Reading a computed antibody interface, one replacement at a time

The target is an SRPBCC family protein from Actinomycetes, possibly one domain of a longer chain. Proteins of this family typically share a fold that encloses a ligand-binding cavity. The binder is an antibody Fv, a heavy and a light variable domain, with each chain numbered sequentially from its first residue. Structures and outcomes alike are computed by a model, not measured, so whether any of these designs really binds is unknown.

Target sequence: MRIAAASTIDLPAREAWSLLTDWERQGAWMPATTVTAQETGDAGDADGRIEARTGIGPLTFRDPMLVTVWQPPRRCEVWHAGRIVRGPGAFTVEPTGPRQCRVTWQEDLDPPFGRIGRITLKVARPLARLGLWIALRRFNRYATRIRRGGR

Starting design, heavy then light: VH: EVQLVESGGGLVQPGGSLRLSCAASGFDIDDYRMHWVRQAPGKGLEWVASIVEFFEVTSYADSVKGRFTISADTSKNTAYLQMNSLRAEDTAVYYCARVDDGAPRIGYNDFIRAADYWGQGTLVTVSS VL: DIQMTQSPSSLSASVGDRVTITCRASQSIDNELAWYQQKPGKAPKLLIYSASKLQSGVPSRFSGSRSGTDFTLTISSLQPEDFATYYCQQNYMIPYTFGQGTKVEIK

Predicted starting complex, target first:
């Protein structure tokens, strides 16, 4: 199942890239999410490991990810290797002006429980797309606060 | 085989409208960025508009913004350029082109980021 | 907007000549530059992408290089089919601007 969102971000592309790829600060703009990153190599290392934990209390899901493509400041791809969230995902950053860029976020998720999981994902698809878009809007607010705070 | 076929060009008076079509085959337009690029007689190439339909993202050159609308119908695998309030300076051959810049596709590491396939163009003439 | 200044606007050359065309960006575009060939009455054809990578099916006499914001298309030994107009385009940021073109003519 392919889901995606795009949004304008009111930062230059390289600054937006730096904030997007600061994995352990992702919880600042993603609600109920904590991210841990294991640095096995920096820029250009395709075997970096990230784990997001999303949820509240006992309703917390693990989302382990392997960085599979690292092309700063434009594109990062991950592989979701969890039981619930599985498949490739990608972020891209496209410059659109000196103080502006466009960020895209997409996921191509496998059904988690065979045929039943496929039906469930199909029904939830519009909600998942809205969720991605909301996350990008929250990122824009976060990013603009960082810029203003660093005057 | 990747093919792009433009249609809908013709003669139109200033202030008139035309709708150009770009029928694609051999690939899914939902997986690529599509451009319209124009070339006035005896002049160079000018990028006009682009669409990534999968993300519902469109962009326009300042010279056409507010007058032209790019769209796509993935069920027909066709991109469109609606041209309104046409002016003499819009007279050109209009090309559609495909760009693989990786945005809607995942797992491809060598993105061309250039227009690798072009149609043969359709002529739009805006004349009183 | 990023301006692409292409030079020369035209040149005359003989078969077998080495031809060099340059394109300068008004700001950094990394390696996101393409070169196109266009023959009269035909659509443009992609030759070079990412400043220096040869598109599939393009003869190896075509090459591209980058030095900062200066980009060069080189034809090592001009052939009869290479008489055409050449354009550069930056693919870094909208609007995706083209150079003004270089017409390569028979001497």
């Amino acid at each position: 199942m392919r889901i995606a969102a795009a949004s304008t971000i009111d930062l230059p592309a390289r600054e937006a890239w730096s904030l997007l790829t600061d994995w352990e600060r992702q919880g600042a703009w993603m609600p109920a999410t904590t991210v841990t990153a294991q640095e096995t190599g920096d820029a250009g290392d395709a075997d970096g490991r990230i784990e997001a934990r999303t949820g509240i209390g006992p309703l917390t899901f693990r989302d382990p990810m392997l960085v599979t493509v690292w092309q700063p400041p434009r594109r990062c791809e991950v592989w979701h290797a969890g039981r619930i969230v599985r498949g490739p995902g990608a972020f891209t950053v496209e410059p659109t002006g000196p103080r502006q860029c466009r960020v895209t976020w997409q996921e191509d998720l496998d059904p988690p429980f065979g045929r039943i999981g496929r039906i469930t994902l199909k029904v939830a698809r519009p909600l998942a797309r809205l969720g991605l878009w909301i996350a990008l809007r929250r990122f824009n607010r976060y990013a603009t606060r960082i810029r203003r705070g660093g005057r | 085989e990747v093919q792009l076929v433009e249609s809908g060009g013709g003669l139109v008076q200033p202030g008139g409208s035309l709708r150009l079509s770009c029928a694609a085959s051999g690939f899914d337009i939902d997986d690529y960025r599509m451009h319209w690029v124009r070339q006035a007689p005896g002049k160079g190439l000018e990028w006009v508009a682009s669409i990534v339909e999968f993300f519902e993202v469109t962009s326009y050159a300042d010279s056409v913004k507010g007058r032209f609308t790019i769209s796509a119908d993935t069920s027909k695998n066709t991109a469109y350029l609606q041209m309104n309030s046409l002016r003499a300076e819009d007279t050109a051959v209009y090309y559609c082109a495909r760009v693989d810049d990786g945005a809607p596709r995942i797992g491809y590491n060598d993105f061309i980021r250039a227009a690798d396939y072009w149609g043969q163009g359709t002529l739009v003439t805006v004349s009183s | 907007d990023i301006q692409m200044t292409q030079s020369p606007s035209s040149l005359s050359a003989s078969v077998g000549d080495r031809v060099t065309i340059t394109c300068r960006a008004s700001q950094s575009i990394d390696n996101e530059l393409a070169w196109y060939q266009q023959k009269p009455g035909k659509a443009p054809k992609l030759l070079i992408y990412s400043a220096s990578k040869l598109q599939s099916g393009v003869p190896s006499r075509f090459s591209g290089s980058r030095s900062g914001t200066d980009f060069t298309l080189t034809i090592s030994s001009l052939q009869p089919e290479d008489f055409a107009t050449y354009y550069c385009q930056q693919n870094y940021m909208i609007p995706y601007t083209f150079g003004q073109g270089t017409k390569v003519e028979i001497k």

In the predicted complex, the starting design sits mostly on target strands, with Arg14 and Arg129 reaching in from helices. The surface is rich in arginine: Arg2, Arg74, Arg75 and Arg102 also lie there. Acidic binder residues answer some of that charge. Heavy Asp31 forms a salt bridge with target Arg2, light Asp30 with Arg14, and light Glu32 with Arg74. Heavy Arg33 pairs the other way round, with target Glu94.

Between the charges lie less polar patches. Heavy Phe54 and Phe55, in CDR-H2, cover the strand around target Ala4. Heavy Ile106, in CDR-H3, rests against target Glu77, Pro88, Gly89, Ala90 and Gln106, while several neighbors in its loop hydrogen-bond to the target through their backbones. On the light chain, Tyr92 and Met93 lie against target Pro95, and Tyr96 hydrogen-bonds to Glu94. This design is the first current lead.

Trial 1 combines heavy F54Y + G107S + Y108M. Phe54 packs against target Arg2 and Ala4, Gly107 gives a backbone hydrogen bond to Glu77, and Tyr108 makes only slight contact with Glu77. The trio is predicted to be badly damaging, and the current lead stays. The model cannot place the new residues dependably, so contacts do not explain the result, nor can blame be assigned among the three.

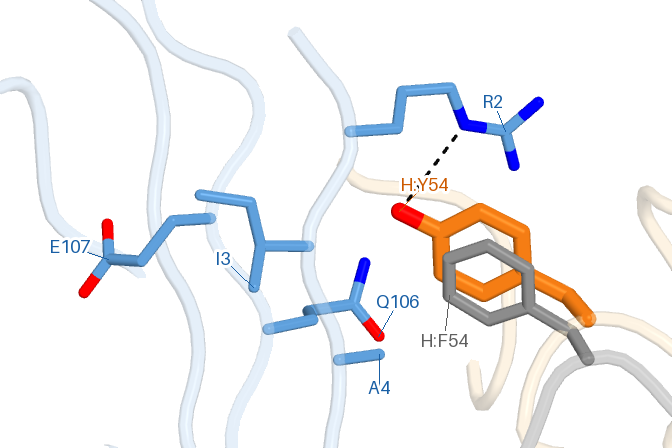
Close-up of heavy F54Y near target Arg2, Ala4 and Gln106, with the old side chain gray, the new one orange and target residues blue. Only one of the repeated predictions is pictured each time, with dashes for its possible hydrogen bonds; the text goes by what most predictions agree on, which may be fewer bonds.

Trial 2 combines heavy F55Y + G102K + R113T. Phe55 packs on target Ala4, Thr104 and Gln106; Gly102 offers a backbone hydrogen bond to Arg75; Arg113 lies along Arg74 despite their matching charges. By the model, this variant is far less likely to bind, and it is dropped. Its new residues have no reliable placement either. One possible contributor is Lys102, which brings positive charge toward an arginine-rich surface.

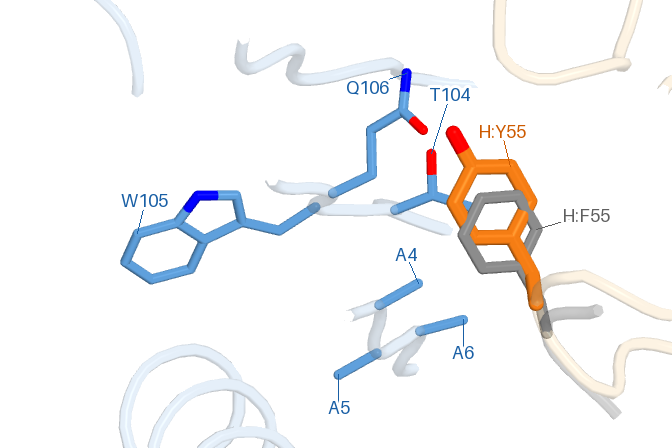
Close-up of heavy F55Y with target Ala4, Ala5, Ala6, Thr104 and Gln106.

Trial 3 makes one replacement, heavy P104G. Pro104, in CDR-H3, forms backbone hydrogen bonds to target Arg2 and Gln106. The variant outperforms the current lead in silico and takes its place, so Gly104 is carried forward. Gly104 keeps the bond to Arg2 but not the one to Gln106, so the contact list alone does not explain the gain. Perhaps glycine, without proline's rigid ring, lets the loop settle more easily.

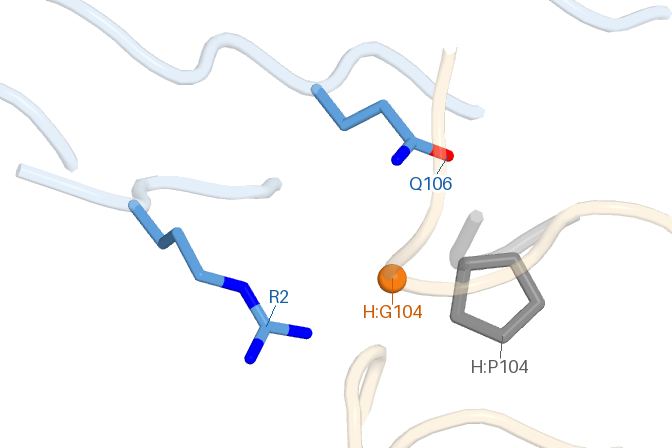
Close-up of heavy P104G with target Arg2 and Gln106.

Trial 4 combines heavy R33K + I106L with light Y92P. Arg33 holds its salt bridge to target Glu94, Ile106 fills its patch from Glu77 to Gln106, and light Tyr92 pairs a backbone hydrogen bond to Arg74 with packing on Pro95. Predicted affinity falls, and the lead is unchanged. Lys33 keeps the salt bridge and Leu106 keeps most of its packing, losing Glu77, but light Pro92 has only marginal contacts. New hydrogen bonds to Arg102 and Gln106 appear elsewhere without rescuing the variant. The loss of tyrosine's aromatic ring may matter, though the trial does not isolate it.

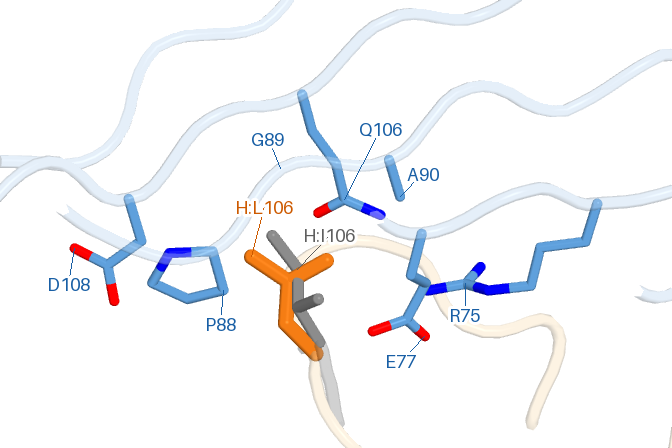
Close-up of heavy I106L with target Glu77, Pro88, Gly89, Ala90 and Gln106.

Trial 5 combines heavy G102P + R105S + F111R, all in CDR-H3. In the current lead Gly102 only grazes target Arg75 and Gln106, Arg105 gives a backbone hydrogen bond to Arg75, and Phe111 packs on Arg75. The set underperforms in silico and is not kept. Pro102 has no steady contact, and Ser105 loses the backbone bond. Arg111 gains a salt bridge with Glu77 but sits close to Arg75, where like charges probably offset some of that benefit.

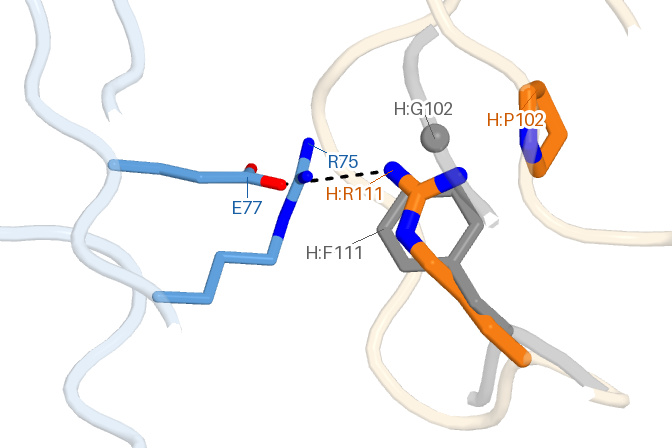
Close-up of heavy F111R and G102P with target Arg75 and Glu77.

Trial 6 combines heavy G104Q + F111D with light Y92E. Gly104 has its backbone bond to target Arg2, Phe111 its packing on Arg75, and light Tyr92 its bond to Arg74 and packing on Pro95. The model rates this variant far below the current lead, which stands. Gln104 keeps the backbone bond, and light Glu92 forms a salt bridge with Arg74, but light Glu32 loses its own bridge to that same arginine. Heavy Asp111 has no steady contact, plausibly because it is too small to replace the phenylalanine ring. Heavy Glu56 also loses a salt bridge with Arg129.

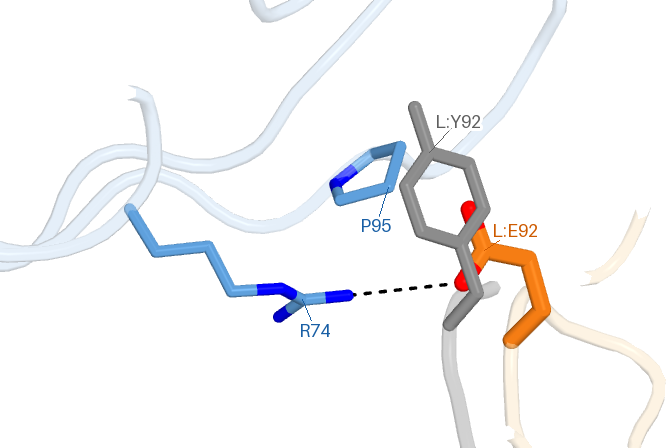
Close-up of light Y92E with target Arg74 and Pro95.

Trial 7 tests heavy I106G alone. Ile106 is the nonpolar side chain resting on target Glu77, Pro88, Gly89, Ala90 and Gln106. Removing it is predicted to be severely damaging, and the current lead remains. The model no longer places the residue with confidence. Because nothing else changes, the loss traces to this position, and the likely reason is simple: glycine has no side chain to fill the patch.

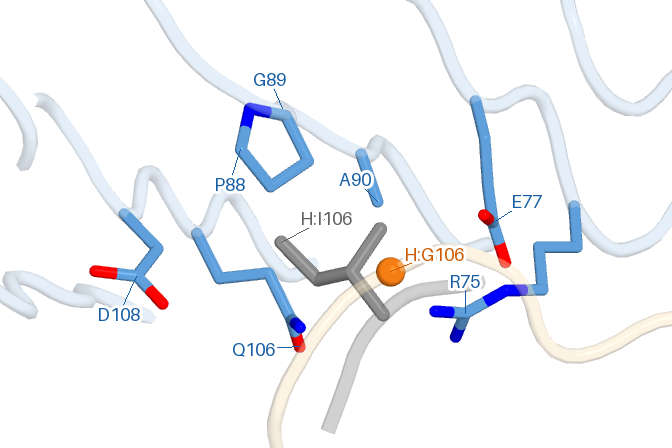
Close-up of heavy I106G with target Glu77, Pro88, Gly89, Ala90 and Gln106.

Trial 8 combines heavy F54L + A103S + F111Y. Phe54 packs on target Arg2, Ala4 and Gln106, Ala103 brushes Gln106, and Phe111 packs on Arg75. Predicted affinity rises, and all three replacements enter the new current lead. Leu54 still covers Arg2 and Ala4, while Ser103 touches Gln106 as lightly as before. Tyr111 keeps the packing on Arg75 and adds hydrogen bonds to Arg75 and Glu77. That added polarity on an aromatic ring is an attractive explanation, but the three replacements are not separated.

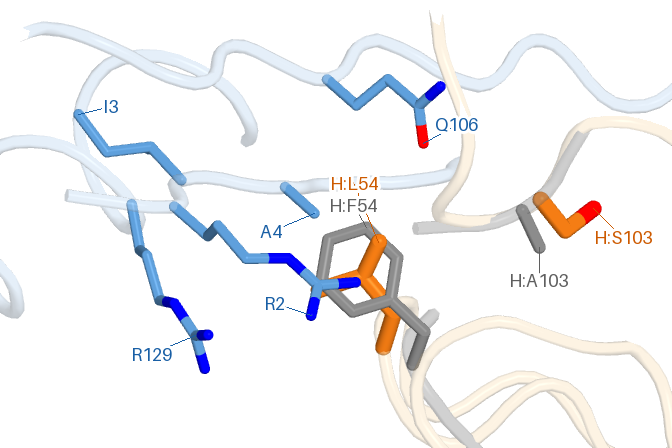
Close-up of heavy F54L and A103S with target Arg2, Ala4, Gln106 and Arg129.

Trial 9 makes the small change heavy D31E. Asp31 forms a salt bridge with target Arg2. The replacement is predicted to be tolerated, with essentially no change, so the current lead is kept as it was. Glu31 only grazes Arg2, and Leu54 loses its packing there too. The charge is retained but the side chain is longer; the neutral result suggests that this particular salt bridge contributes little in the model.

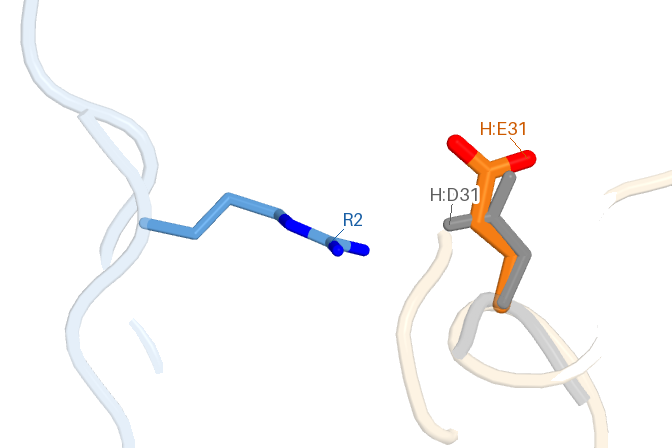
Close-up of heavy D31E with target Arg2.

Trial 10 combines heavy R33K + F55Y with light Y96F. Arg33 pairs with target Glu94, Phe55 packs along Ala4, Ala5, Ala6, Thr104 and Gln106, and light Tyr96 hydrogen-bonds to Glu94. This variant is less likely to bind, by the model, and is set aside. Lys33 preserves its salt bridge, and Tyr55 keeps all its packing while adding a hydrogen bond to Gln106. Light Phe96, however, barely meets Glu94, as expected of a ring without a hydroxyl. Heavy Asp30 also loses a salt bridge with Arg2, so the cause remains shared.

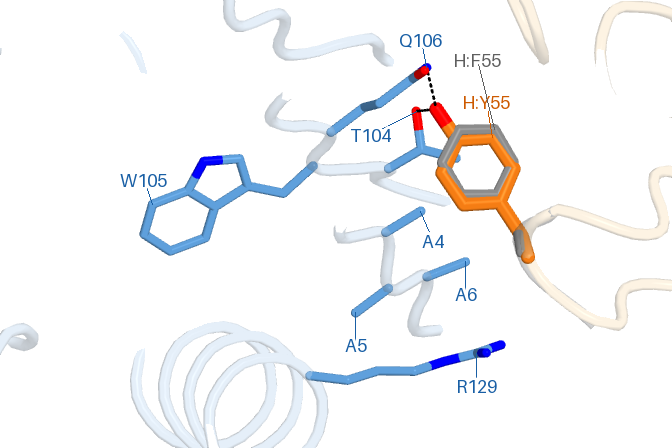
Close-up of heavy F55Y with target Ala4, Ala5, Ala6, Thr104 and Gln106.

Trial 11 combines heavy I106V with light N91D + Y96H. Ile106 fills its usual patch, light Asn91 lightly touches target Arg74, and light Tyr96 hydrogen-bonds to Glu94. The combination underperforms in silico, leaving the lead in place. Val106 keeps most of the packing but loses Gly89, perhaps because it is smaller. Asp91 changes little in contact, His96 loses the hydrogen bond, and heavy Arg33 loses its salt bridge with the same Glu94.

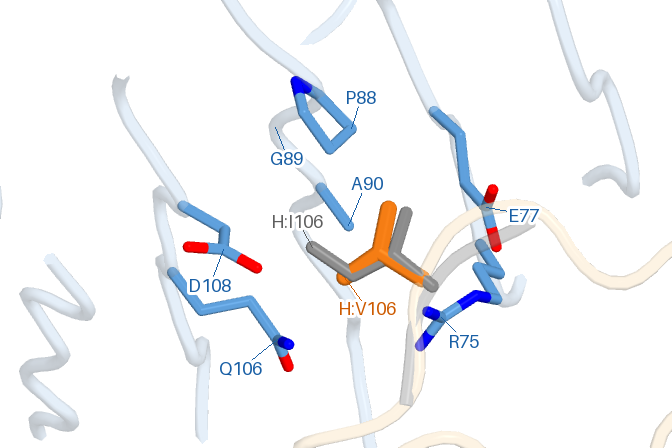
Close-up of heavy I106V with target Glu77, Pro88, Gly89, Ala90 and Gln106.

Trial 12 makes heavy Y108S alone. Tyr108, though large and aromatic, has only a faint contact with target Glu77. Its replacement is predicted to be tolerated, scarcely shifting the outcome, and it is not carried forward. Ser108 has no steady contact, while light Met93 gains packing on Gly97. The likely lesson is that a side chain doing little at the interface can be trimmed at little cost.

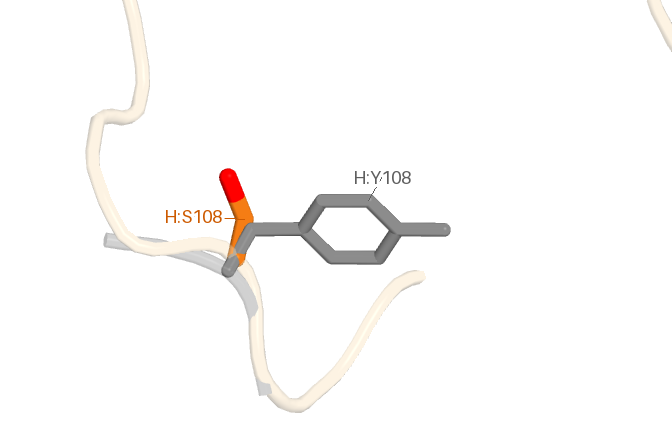
Close-up of heavy Y108S, where no target residue is close enough to be drawn.

Trial 13 combines heavy S103K + Y111F with light E32R. Ser103 grazes target Gln106, Tyr111 packs on Arg75 and hydrogen-bonds to Arg75 and Glu77, and light Glu32 here makes slight contact with Arg74. The model predicts heavy damage, and the lead does not move. Lys103 actually gains a salt bridge with Glu94 and packing on Thr92 and Thr104. Phe111 keeps its packing but loses both hydrogen bonds, and light Arg32 faces Arg74 with the same charge. Repulsion there is a reasonable suspect, though not an isolated one.

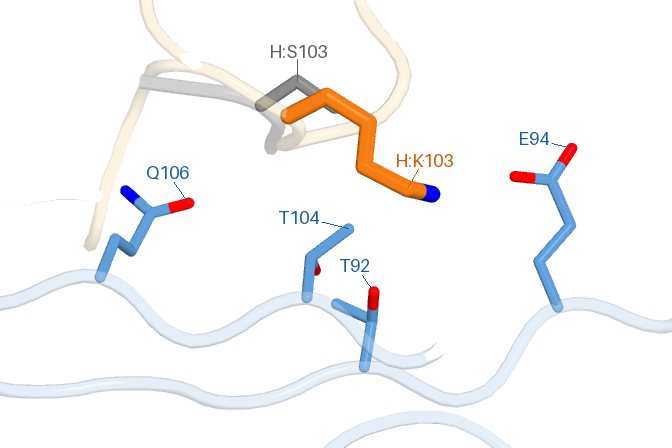
Close-up of heavy S103K with target Thr92, Glu94, Thr104 and Gln106.

Trial 14 combines heavy D31E + V52E with light I94E. Asp31 pairs with target Arg2, Val52 has no steady contact, and light Ile94 lightly touches target Glu94 and Pro95. The variant is predicted to be advantageous, and all three replacements join the new current lead. Heavy Glu31 only grazes Arg2, and heavy Glu52 lies near target Glu94, a like-charge pairing. Light Glu94 gains a salt bridge with target Arg102, the likeliest source of the improvement, since opposite charges attract. D31E alone was neutral earlier, but V52E and I94E remain unseparated.

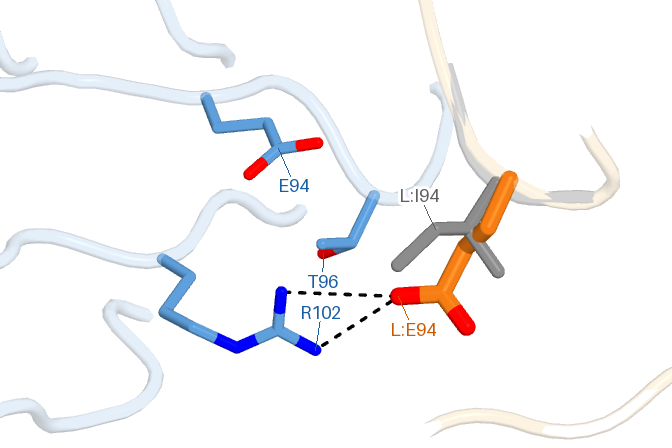
Close-up of light I94E with target Glu94, Thr96 and Arg102.

Trial 15 combines heavy G104N + Y108K with light E32Q. Gly104 now has a backbone hydrogen bond to target Gln106, Tyr108 touches Glu77 faintly, and light Glu32 forms its salt bridge with Arg74. Predicted affinity falls, and the trio is rejected. Asn104 retains only weak contacts, and Lys108 gains no firm hold on Glu77. Light Gln32 has no steady contact, consistent with the loss of the negative charge that drew it to arginine.

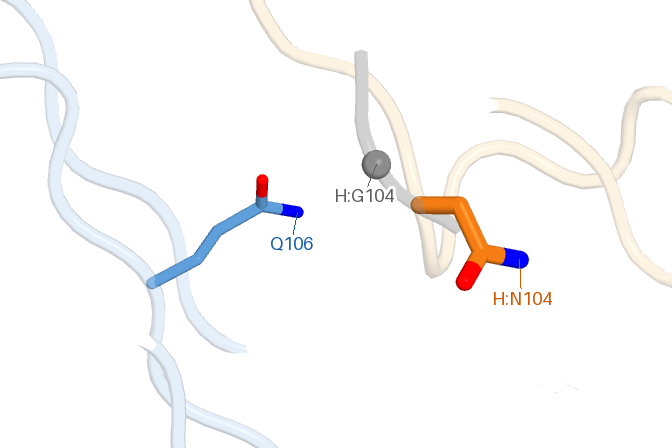
Close-up of heavy G104N with target Gln106.

Trial 16 combines heavy D30I + G104S with light D30Y. Heavy Asp30 forms a salt bridge with target Arg2, Gly104 a backbone bond to Gln106, and light Asp30 a salt bridge with Arg14. This variant is far less likely to bind, by the model, and the current lead stands. Heavy Ile30 has no steady contact, and Ser104 only brushes Arg2 and Gln106. Light Tyr30 does pack on and hydrogen-bond to Arg14. Losing two acidic partners for arginines probably hurts, although the shares cannot be divided.

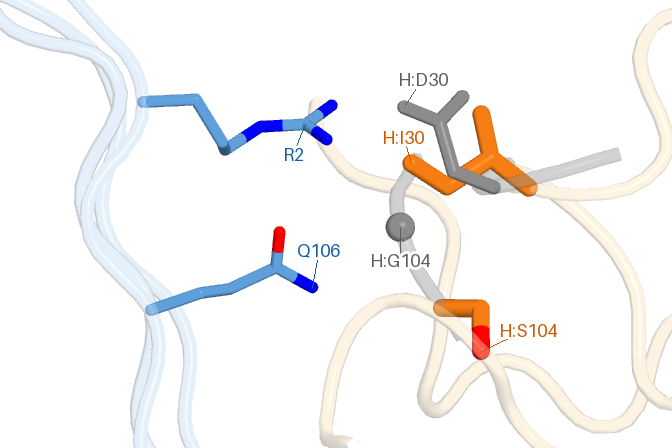
Close-up of heavy G104S and D30I with target Arg2 and Gln106.

The overall best is therefore the lead set in trial 14. It carries heavy D31E + V52E + F54L + A103S + P104G + F111Y and light I94E, and the model ranks it far above the starting design.

Final design, heavy then light: VH: EVQLVESGGGLVQPGGSLRLSCAASGFDIDEYRMHWVRQAPGKGLEWVASIEELFEVTSYADSVKGRFTISADTSKNTAYLQMNSLRAEDTAVYYCARVDDGSGRIGYNDYIRAADYWGQGTLVTVSS VL: DIQMTQSPSSLSASVGDRVTITCRASQSIDNELAWYQQKPGKAPKLLIYSASKLQSGVPSRFSGSRSGTDFTLTISSLQPEDFATYYCQQNYMEPYTFGQGTKVEIK

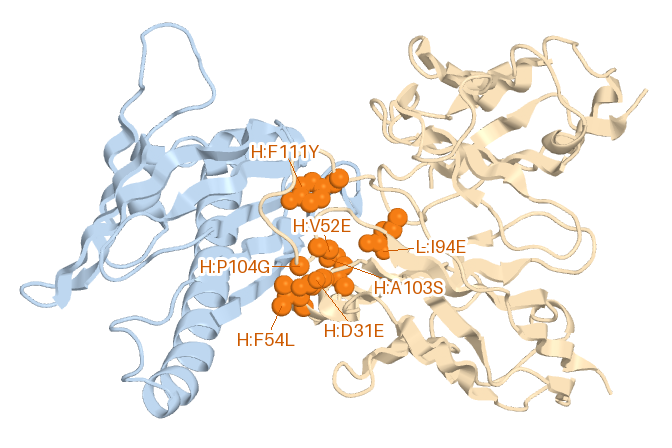
The whole final complex, with the target pale blue, the binder pale orange, and the side chains that differ from the start shown as orange spheres.

What does this target want from a binder? The predictions favor a nonpolar center ringed by well-placed acids. Heavy 106 is the clearest position: glycine alone is severely damaging, and leucine and valine appear only in weaker combinations, so isoleucine is the safest choice. Heavy 55 calls for a broad aromatic over the Ala4 strand. Tyrosine can keep that packing, but it occurs only in losing sets, so phenylalanine stays preferred. Heavy 54 accepts leucine within an improved design.

At heavy 111, tyrosine looks best, combining a ring over Arg75 with hydrogen bonds; arginine, aspartate and a return to phenylalanine all sit in losing combinations. At heavy 104, glycine is favored over proline by a clean comparison, while glutamine, asparagine and serine fare poorly in company.

Around the edge, the arginines favor acidic partners: heavy Asp30 for Arg2, heavy Glu56 for Arg129, light Asp30 for Arg14, light Glu32 for Arg74, and light Glu94 for Arg102. Not every acid helps, however. Heavy 31 tolerates either acid, and light Glu92 wins a salt bridge in a variant that fails badly. Light 92 and 96 are best left as tyrosine on present evidence, and heavy Arg33 suits target Glu94, though lysine there is never tested alone.

What to avoid, as far as these predictions go, is adding positive charge beside the arginines, emptying the pocket under heavy 106, or trading a packed aromatic for a small charged side chain. Counting contacts is not enough either, since several variants gain new ones and still fall behind.